# Designing an antibody Fv against a DUF4926 protein

The target is a DUF4926 domain-containing protein from Cyanophyceae.

Target sequence: MNETIKLLDVVALTEDLPEVNLYRGQVGTIVEILAGGKAFEVEFCDPSGRTYESLGLQPEQFIVLYFAPVSRAYSSFQVNEPR

Starting binder, with heavy and light chains each numbered sequentially: VH: QVQLVQSGAEVKKPGASVKVSCKASGYSFDYGLMHWVRQAPGQGLEWMGETFVRNDVPTYNEKFKGKATMTRDTSTSTAYMELSSLRSEDTAVYYCTIIQFGPQRKSYWGQGTLVTVSS VL: DIVMTQTPLSLSVTPGQPASISCRSSQSVLSGNGNSSFEWYLQKPGQSPKLLIYKVSNRASGVPDRFSGSGSGTDFTLKISRVEAEDVGVYYCFQKSVSHSTFGQGTKLEIK

Folding the sequences together gives this model.
């Protein structure tokens, strides 16, 4: 989907990580690129902006979120939508 | 509390292999980026490579490609670094290290494993 | 490969005085708001190395506020505002790039 994951990208978990008390849908931010681009430090903040967790994740464990209206990114999420 | 405990010192002859273990406790091992670093007597630190523990796919310093093999066993929270075709120049202390991310950012280092290669 | 060059290689300091160690990289170490892959480590005599500074300027947990890091691009500096006896050891800069990580040669700090 996106081979250019970059610093400050906003992401959401696509799976549960119960051993570190994180669950699908929780939102984080890319704060460091690791392992030659094969892993990323993702920082999770509470609503007050305080970091409650940060850990290394693989691209398969999250999806990059797009807040601005962009037609290309939106079309990539419509694969299963009936026409 | 995070702790990395390495296997004991080894004496090897040239041409042999050595496998250094690094057992982690007190940390979610699968979410760590582990580095292997060596230090020859009287010398500085030399980065050998890293592995993101969860995917078991290491990135090697080019100097050590084909010589070092970094693996892990998540069921025992243990990482391994194997050096083959040992030479006297491989005499060094070998360290494993990981970073705890987040607001309590801290590095954890094993105690080091001395590998001596001599005739 | 990225080469990290530290200056000075040896430093002798009277307790209570400041110290400064420079590290220059052969290629730019990109810094996004201080989130670059640039770190400082201290190895005290007979010990494993310990992280002092990460992402250029952030102190690791438990590191005293007399230590500060700064820099961008190719030029980075570690400063100790008031050297204490416990600060003796070898200081290493370390960069992490997408493809390769490299330590500097080390700067030995001694008490005069």
């Amino acid at each position: 989907m996106n081979e250019t994951i970059k610093l400050l990208d906003v992401v959401a978990l696509t799976e549960d990580l119960p051993e570190v008390n994180l669950y699908r849908g929780q939102v984080g931010t890319i704060v460091e690129i690791l392992a030659g681009g094969k892993a990323f430090e993702v920082e999770f903040c509470d609503p007050s902006g305080r970091t409650y967790e940060s850990l290394g994740l693989q691209p398969e464990q999250f999806i990059v979120l797009y807040f601005a209206p962009v037609s290309r990114a939106y079309s990539s999420f419509q694969v299963n939508e009936p026409r | 509390q995070v702790q990395l405990v390495q296997s004991g010192a080894e004496v090897k002859k040239p041409g042999a292999s050595v496998k250094v273990s690094c057992k982690a406790s007190g940390y979610s091992f699968d979410y760590g980026l582990m580095h292997w670093v060596r230090q020859a007597p009287g010398q500085g630190l030399e980065w050998m490579g890293e592995t993101f523990v969860r995917n078991d796919v290491p990135t090697y310093n080019e100097k050590f490609k084909g010589k070092a093999t970094m693996t892990r066993d998540t069921s025992t929270s243990t990482a391994y670094m194997e050096l083959s075709s040992l030479r006297s120049e491989d005499t060094a202390v070998y360290y494993c290290t990981i970073i705890q991310f987040g607001p309590q950012r801290k590095s954890y280092w094993g105690q080091g494993t001395l590998v001596t290669v001599s005739s | 490969d990225i080469v990290m060059t530290q200056t000075p290689l040896s430093l002798s300091v009277t307790p209570g005085q400041p110290a400064s160690i420079s590290c220059r990289s052969s290629q730019s170490v990109l810094s996004g708001n201080g989130n670059s892959s640039f770190e400082w480590y201290l190895q005290k005599p007979g010990q494993s190395p310990k992280l002092l500074i990460y992402k250029v300027s952030n102190r690791a947990s438990g590191v005293p506020d007399r230590f500060s890091g700064s820099g961008s691009g190719t030029d980075f500096t570690l400063k100790i505002s008031r050297v204490e006896a416990e600060d003796v050891g070898v200081y290493y800069c370390f960069q992490k790039s997408v493809s390769h990580s490299t330590f500097g040669q080390g700067t030995k700090l001694e008490i005069k």

All structures and binding outcomes here are computed predictions, not measurements.

## 1. Heavy R105K + light N33L + light K55L

Heavy R105 forms salt bridges with target E32 and E41. Light K55 pairs with target E41 and hydrogen-bonds to the target's V31 backbone, while light N33 grazes target L8.

The predicted call: worse. The mutant cannot be placed reliably on the target. Weaker pairing with the glutamates is a plausible cause, since leucine is uncharged and lysine offers fewer hydrogen bonds than arginine.

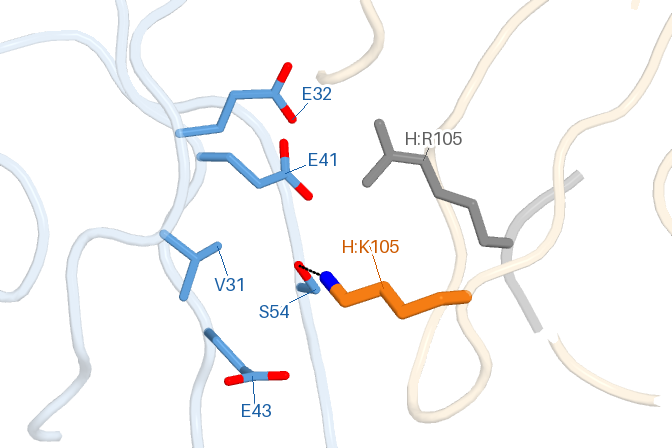
Heavy R105K near target V31, E32 and E41, with the old side chain gray, the new one orange and target residues blue. The close-ups each come from a single predicted structure, whose polar contacts are dashed; a bond that most other predictions lack is treated as absent in the text.

## 2. Heavy R54H + light K96N

Heavy R54 makes a salt bridge with target E15 and rests against target Q61. Light K96 pairs with target E32.

This mutant, modelled against the target, loses affinity. Its position is uncertain, so the loss cannot be traced to either salt bridge.

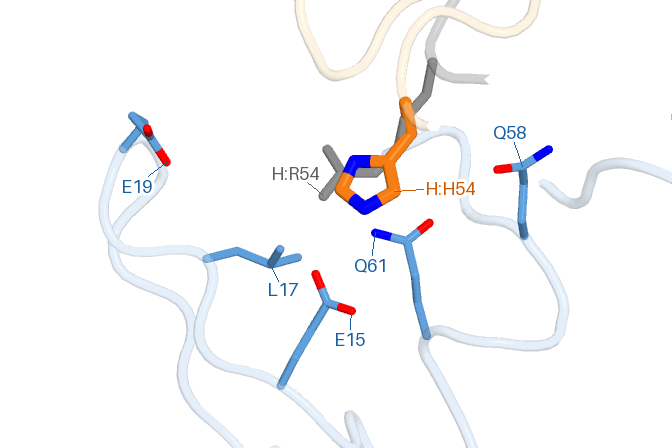
Heavy R54H with target E15, Q58 and Q61.

## 3. Heavy Y31H + light K96P

Heavy Y31 lies against target L17, E19, V20, L55 and L57, hydrogen-bonding to E19 and, backbone to backbone, to target G56. Light K96 pairs with target E32.

Given these substitutions, the binder is expected to bind better, and it becomes the best design so far. Heavy H31 retains target L17, L55 and the E19 bond, while light P96 only brushes target E32. Heavy E50 gains packing against target A35, and heavy P103 against target E53, which may offset the lost salt bridge.

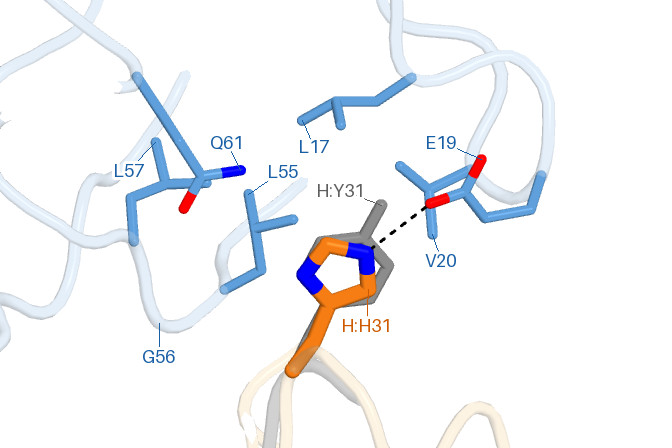
Heavy Y31H among target L17, E19, L55 and G56.

## 4. Heavy L33V + heavy M34S

Heavy L33 leans on target L34, whereas heavy M34 makes no lasting target contact.

The computed call: far worse. No dependable complex emerges. Shrinking adjacent side chains together may unsettle CDR-H1, but neither can be blamed alone.

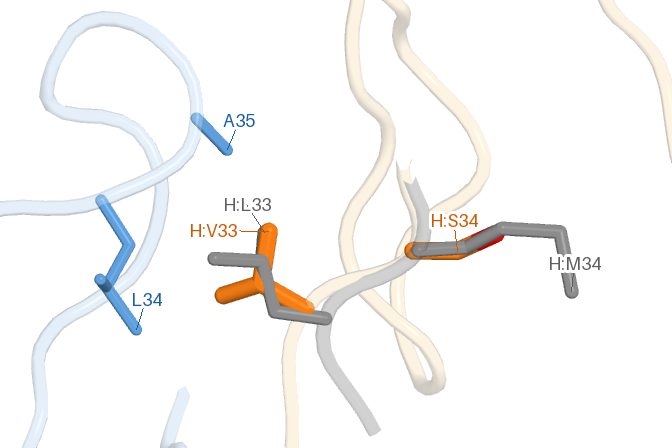
Heavy L33V + heavy M34S, overlaid on the earlier pose, with target L34 and A35.

## 5. Heavy E50R + heavy P103H + light G32N

Heavy E50 touches target A35 and hydrogen-bonds to its backbone. Heavy P103 sits against target Y52 and E53, and light G32 skims target L7.

Against the target, this mutant shows a large predicted loss in affinity, and its placement is unresolved. Arginine cannot replace glutamate as a hydrogen-bond acceptor, and removing proline may loosen CDR-H3. Either could contribute.

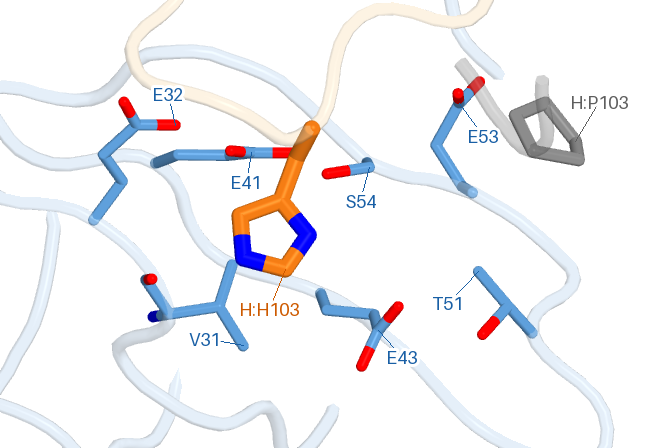
Heavy P103H, overlaid on the earlier pose, near target T51, E53 and S54.

## 6. Heavy L33V + light P96K + light S101G

Heavy L33 contacts target L34, light P96 grazes target E32, and light S101 has no stable target partner.

With these substitutions, the binder is predicted to bind better, and all three carry forward. The pose shifts. Heavy V33 still meets target L34, but neither new light residue holds a target contact. New packing joins heavy H31 to target G56, heavy F101 to target E32, and light N35 to target I33. Heavy H31 loses target L17 and E19, and heavy E50 loses its backbone bond.

The gain may reflect this reseating, since the restored lysine does not recover its salt bridge. Valine at heavy 33 is evidently acceptable here.

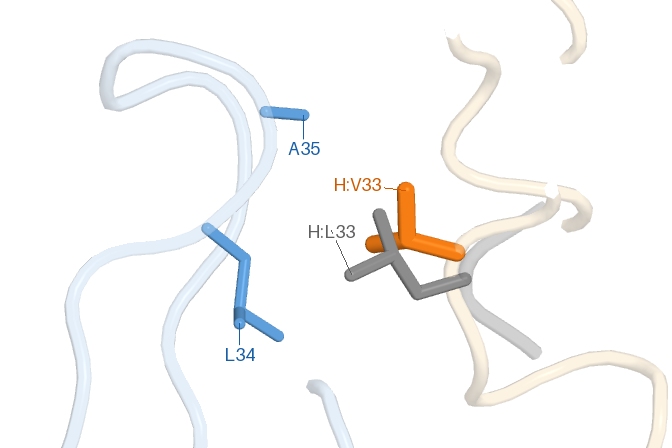
Heavy L33V beside target L34 and A35.

## 7. Heavy H31R + heavy P58A + light N35V

Heavy H31 fits against target L55 and G56, hydrogen-bonding to the latter's backbone. Heavy P58 brushes target K38, and light N35 rests on target I33.

The modelled call: far worse. There is no trustworthy pose to inspect, but a long, charged arginine may fit poorly where histidine and tyrosine rings lie against the target strand.

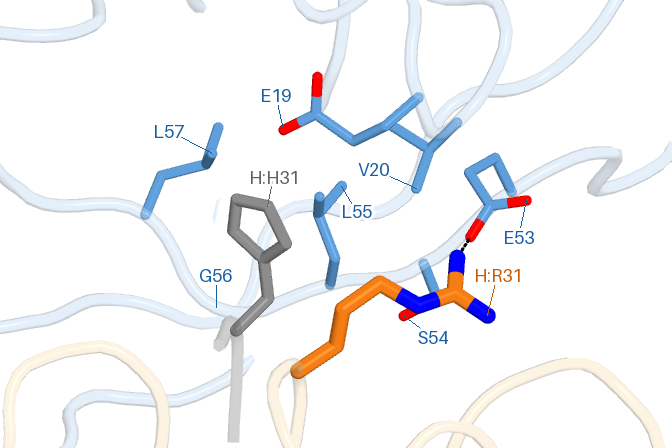
Heavy H31R with target E19, L55 and G56.

## 8. Heavy F52N + heavy P58A + heavy F101Y

Heavy F52 covers target A39, G56, L57 and Q58, and heavy F101 covers target E32, L34 and E41. Heavy P58 just reaches target K38.

This mutant, computed against the target, suffers a large loss in affinity and has no settled placement. Asparagine removes a broad nonpolar face, and tyrosine adds a hydroxyl that may be hard to bury, though their effects are not separated.

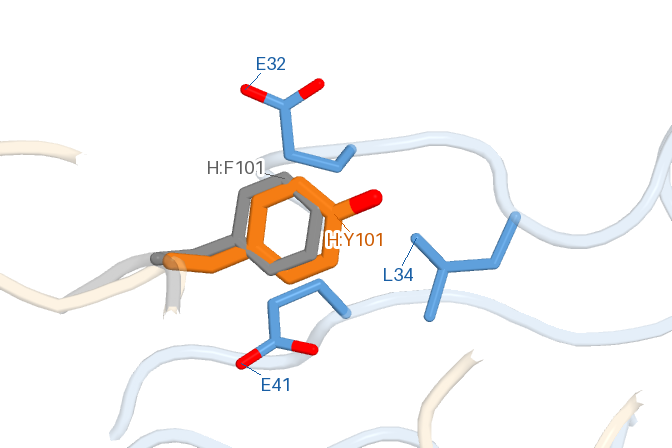
Heavy F101Y, overlaid on the earlier pose, with target E32, L34 and E41.

## 9. Heavy R54L + light N35K

Heavy R54 pairs with target E15 and touches target Q61, while light N35 lies against target I33.

If the binder takes both, it is expected to bind worse. Heavy L54 meets target Q58 instead, and light K35 only skims target L7. Heavy H31 trades packing against target G56 for a bond to target E19, heavy F101 trades target E32 for S54, and heavy T59 bonds to the target's G36 backbone. These mixed changes do not clearly explain the loss.

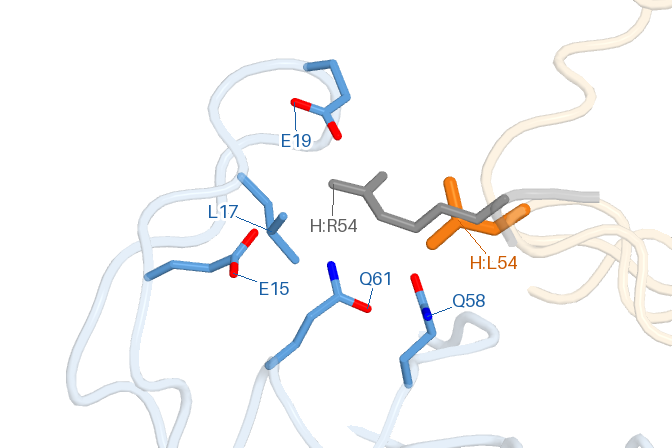
Heavy R54L near target E15, Q58 and Q61.

## 10. Heavy F29S + heavy R54G + light V29L

Of these positions, only heavy R54 steadily engages the target, at E15 and Q61.

The predicted call: better, making this the best design so far. Heavy G54 grazes target Q58, and neither residue 29 gains a target partner. The pose moves: heavy F52 gains target L34, heavy N55 gains target Q58, and heavy H31 bonds to target E19 again. The packing gained in mutant 6 is lost.

The salt bridge to target E15 is thus dispensable here. Glycine may let CDR-H2 settle differently, although the other substitutions could also reshape their loops.

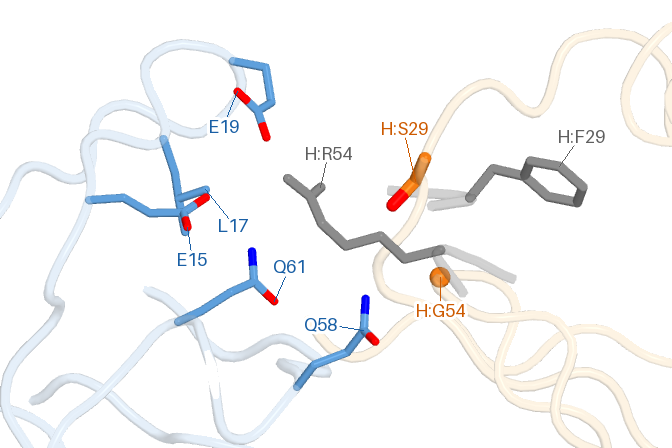
Heavy R54G + heavy F29S with target E15, E19 and Q58.

## 11. Heavy G32S + heavy V53L

Neither residue holds a target contact, but they adjoin the interface residues heavy H31 and F52.

Modelled against the target, the mutant gains affinity, and both substitutions are kept. The new side chains make no steady target contact either, so contacts do not explain the gain. Better loop support is one possibility.

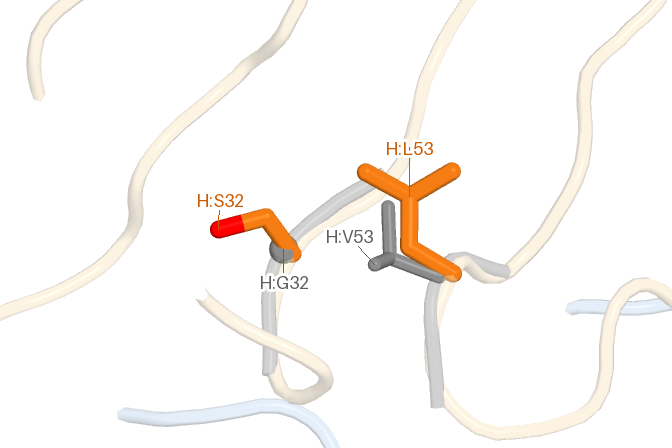
Heavy G32S + heavy V53L, with no target residue close enough to draw.

## 12. Heavy E50I + light K96Y

In the best design so far, both residues hydrogen-bond to the target backbone, heavy E50 at A35 and light K96 at I33.

Given this pair, the binder is predicted to bind far worse, and no reliable pose results. Isoleucine's side chain cannot hydrogen-bond, and tyrosine may crowd the site. Mutant 5 also points toward heavy E50, though neither mutant isolates it.

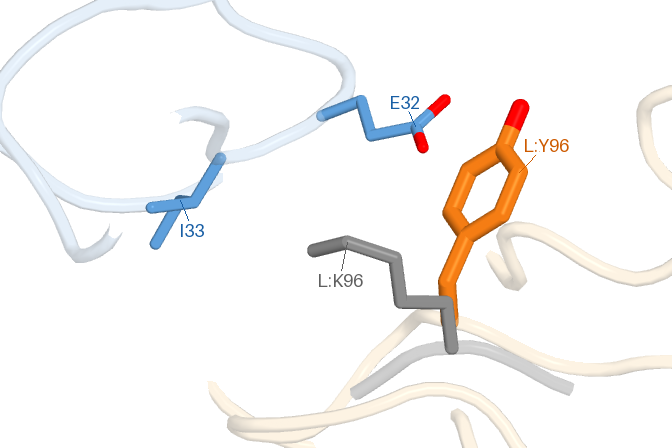
Light K96Y, overlaid on the earlier pose, beside target E32 and I33.

## 13. Heavy M34S + heavy Q100E + light G32R

Heavy M34 and Q100 lack stable target contacts, and light G32 brushes target L8.

The computed call: about the same, so nothing carries forward. None of the new residues steadily engages the target. Light N33 gains target L7 while light K55 loses a salt bridge to target E32, changes that may cancel. The tolerance of heavy M34S suggests that mutant 4's loss depends on its combination or background.

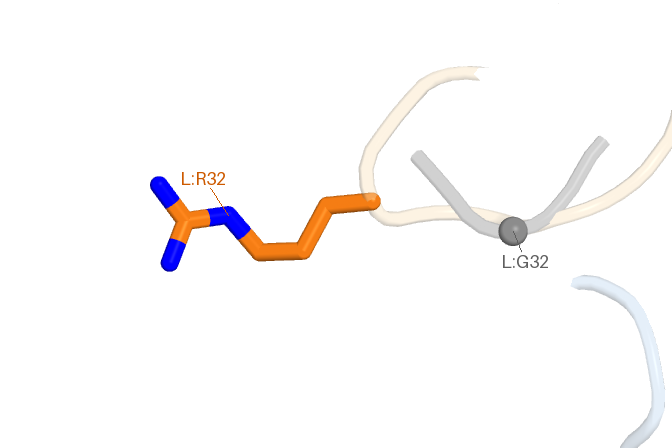
Light G32R, with the old binder overlaid on the new pose and no target residue near enough to draw.

## 14. Heavy D56G + light L30Q + light S97G

These residues sit in CDR-H2, CDR-L1 and CDR-L3, all without lasting target contacts.

The mutant shows essentially no change in predicted affinity and is set aside. The replacements likewise find no target partner, which probably explains the tolerance. Heavy F52 gains packing against target Q58 without evident benefit.

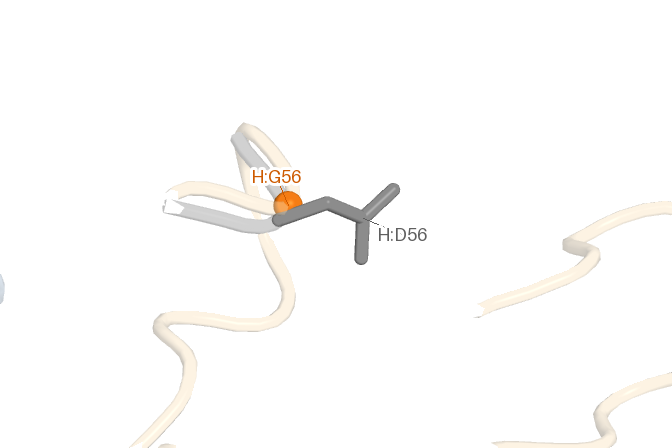
Heavy D56G, with no target residue within drawing range.

## 15. Heavy S107A + light N35V + light S97G

Light N35 grazes target L7, and neither serine steadily touches the target.

With these substitutions, the binder is expected to bind about as well as before, and they are not kept. Light V35 settles against target L8, and light K96 forms a salt bridge with target E32. Both pairings are chemically sensible but apparently add little overall.

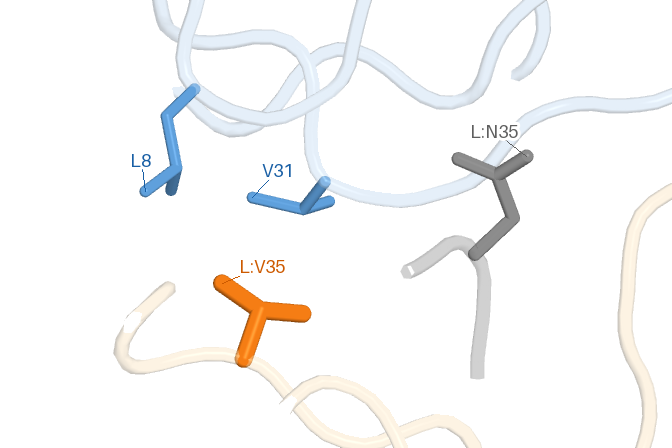
Light N35V near target L8 and V31, with the old binder overlaid on the new pose.

## What this target wants from a binder

The overall best is mutant 11, predicted to bind far better than the start, with a confidently modelled interface. It carries heavy F29S + Y31H + G32S + L33V + V53L + R54G and light V29L + S101G.

Final sequence: VH: QVQLVQSGAEVKKPGASVKVSCKASGYSSDHSVMHWVRQAPGQGLEWMGETFLGNDVPTYNEKFKGKATMTRDTSTSTAYMELSSLRSEDTAVYYCTIIQFGPQRKSYWGQGTLVTVSS VL: DIVMTQTPLSLSVTPGQPASISCRSSQSLLSGNGNSSFEWYLQKPGQSPKLLIYKVSNRASGVPDRFSGSGSGTDFTLKISRVEAEDVGVYYCFQKSVSHGTFGQGTKLEIK

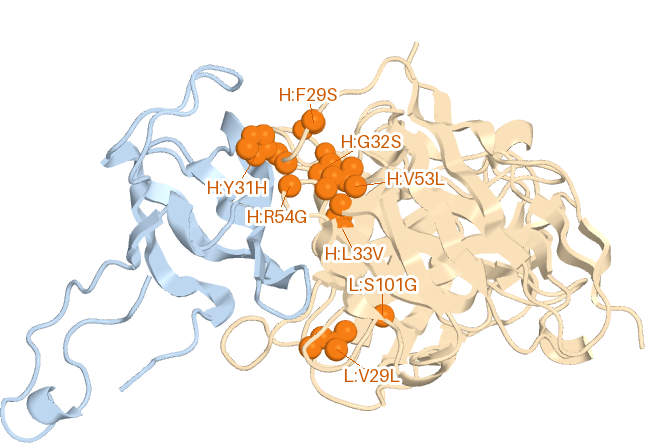
The whole final complex, with the target pale blue, the binder pale orange and side chains that differ from the start as orange spheres.

The predictions favor rings against the target's strands: phenylalanine at heavy 52 and 101 around target L34 and G56, histidine at heavy 31 reaching target E19, L55 and G56, and proline at heavy 103 against target Y52 and E53. They also favor positive side chains, heavy R105 and light K55, opposite target E32 and E41.

Hydrogen bonds to the target backbone complete the modelled interface. Heavy E50, N55, T59 and G102 reach target A35, K38, G36 and S54 respectively, and light K96 reaches target I33. Smaller residues are accommodated at heavy 33 and 54.

The predictions disfavor combinations that replace the two phenylalanines or heavy E50, put arginine at heavy 31, or disturb the positive pair. Because every mutant combines substitutions, these preferences for individual positions remain inferences.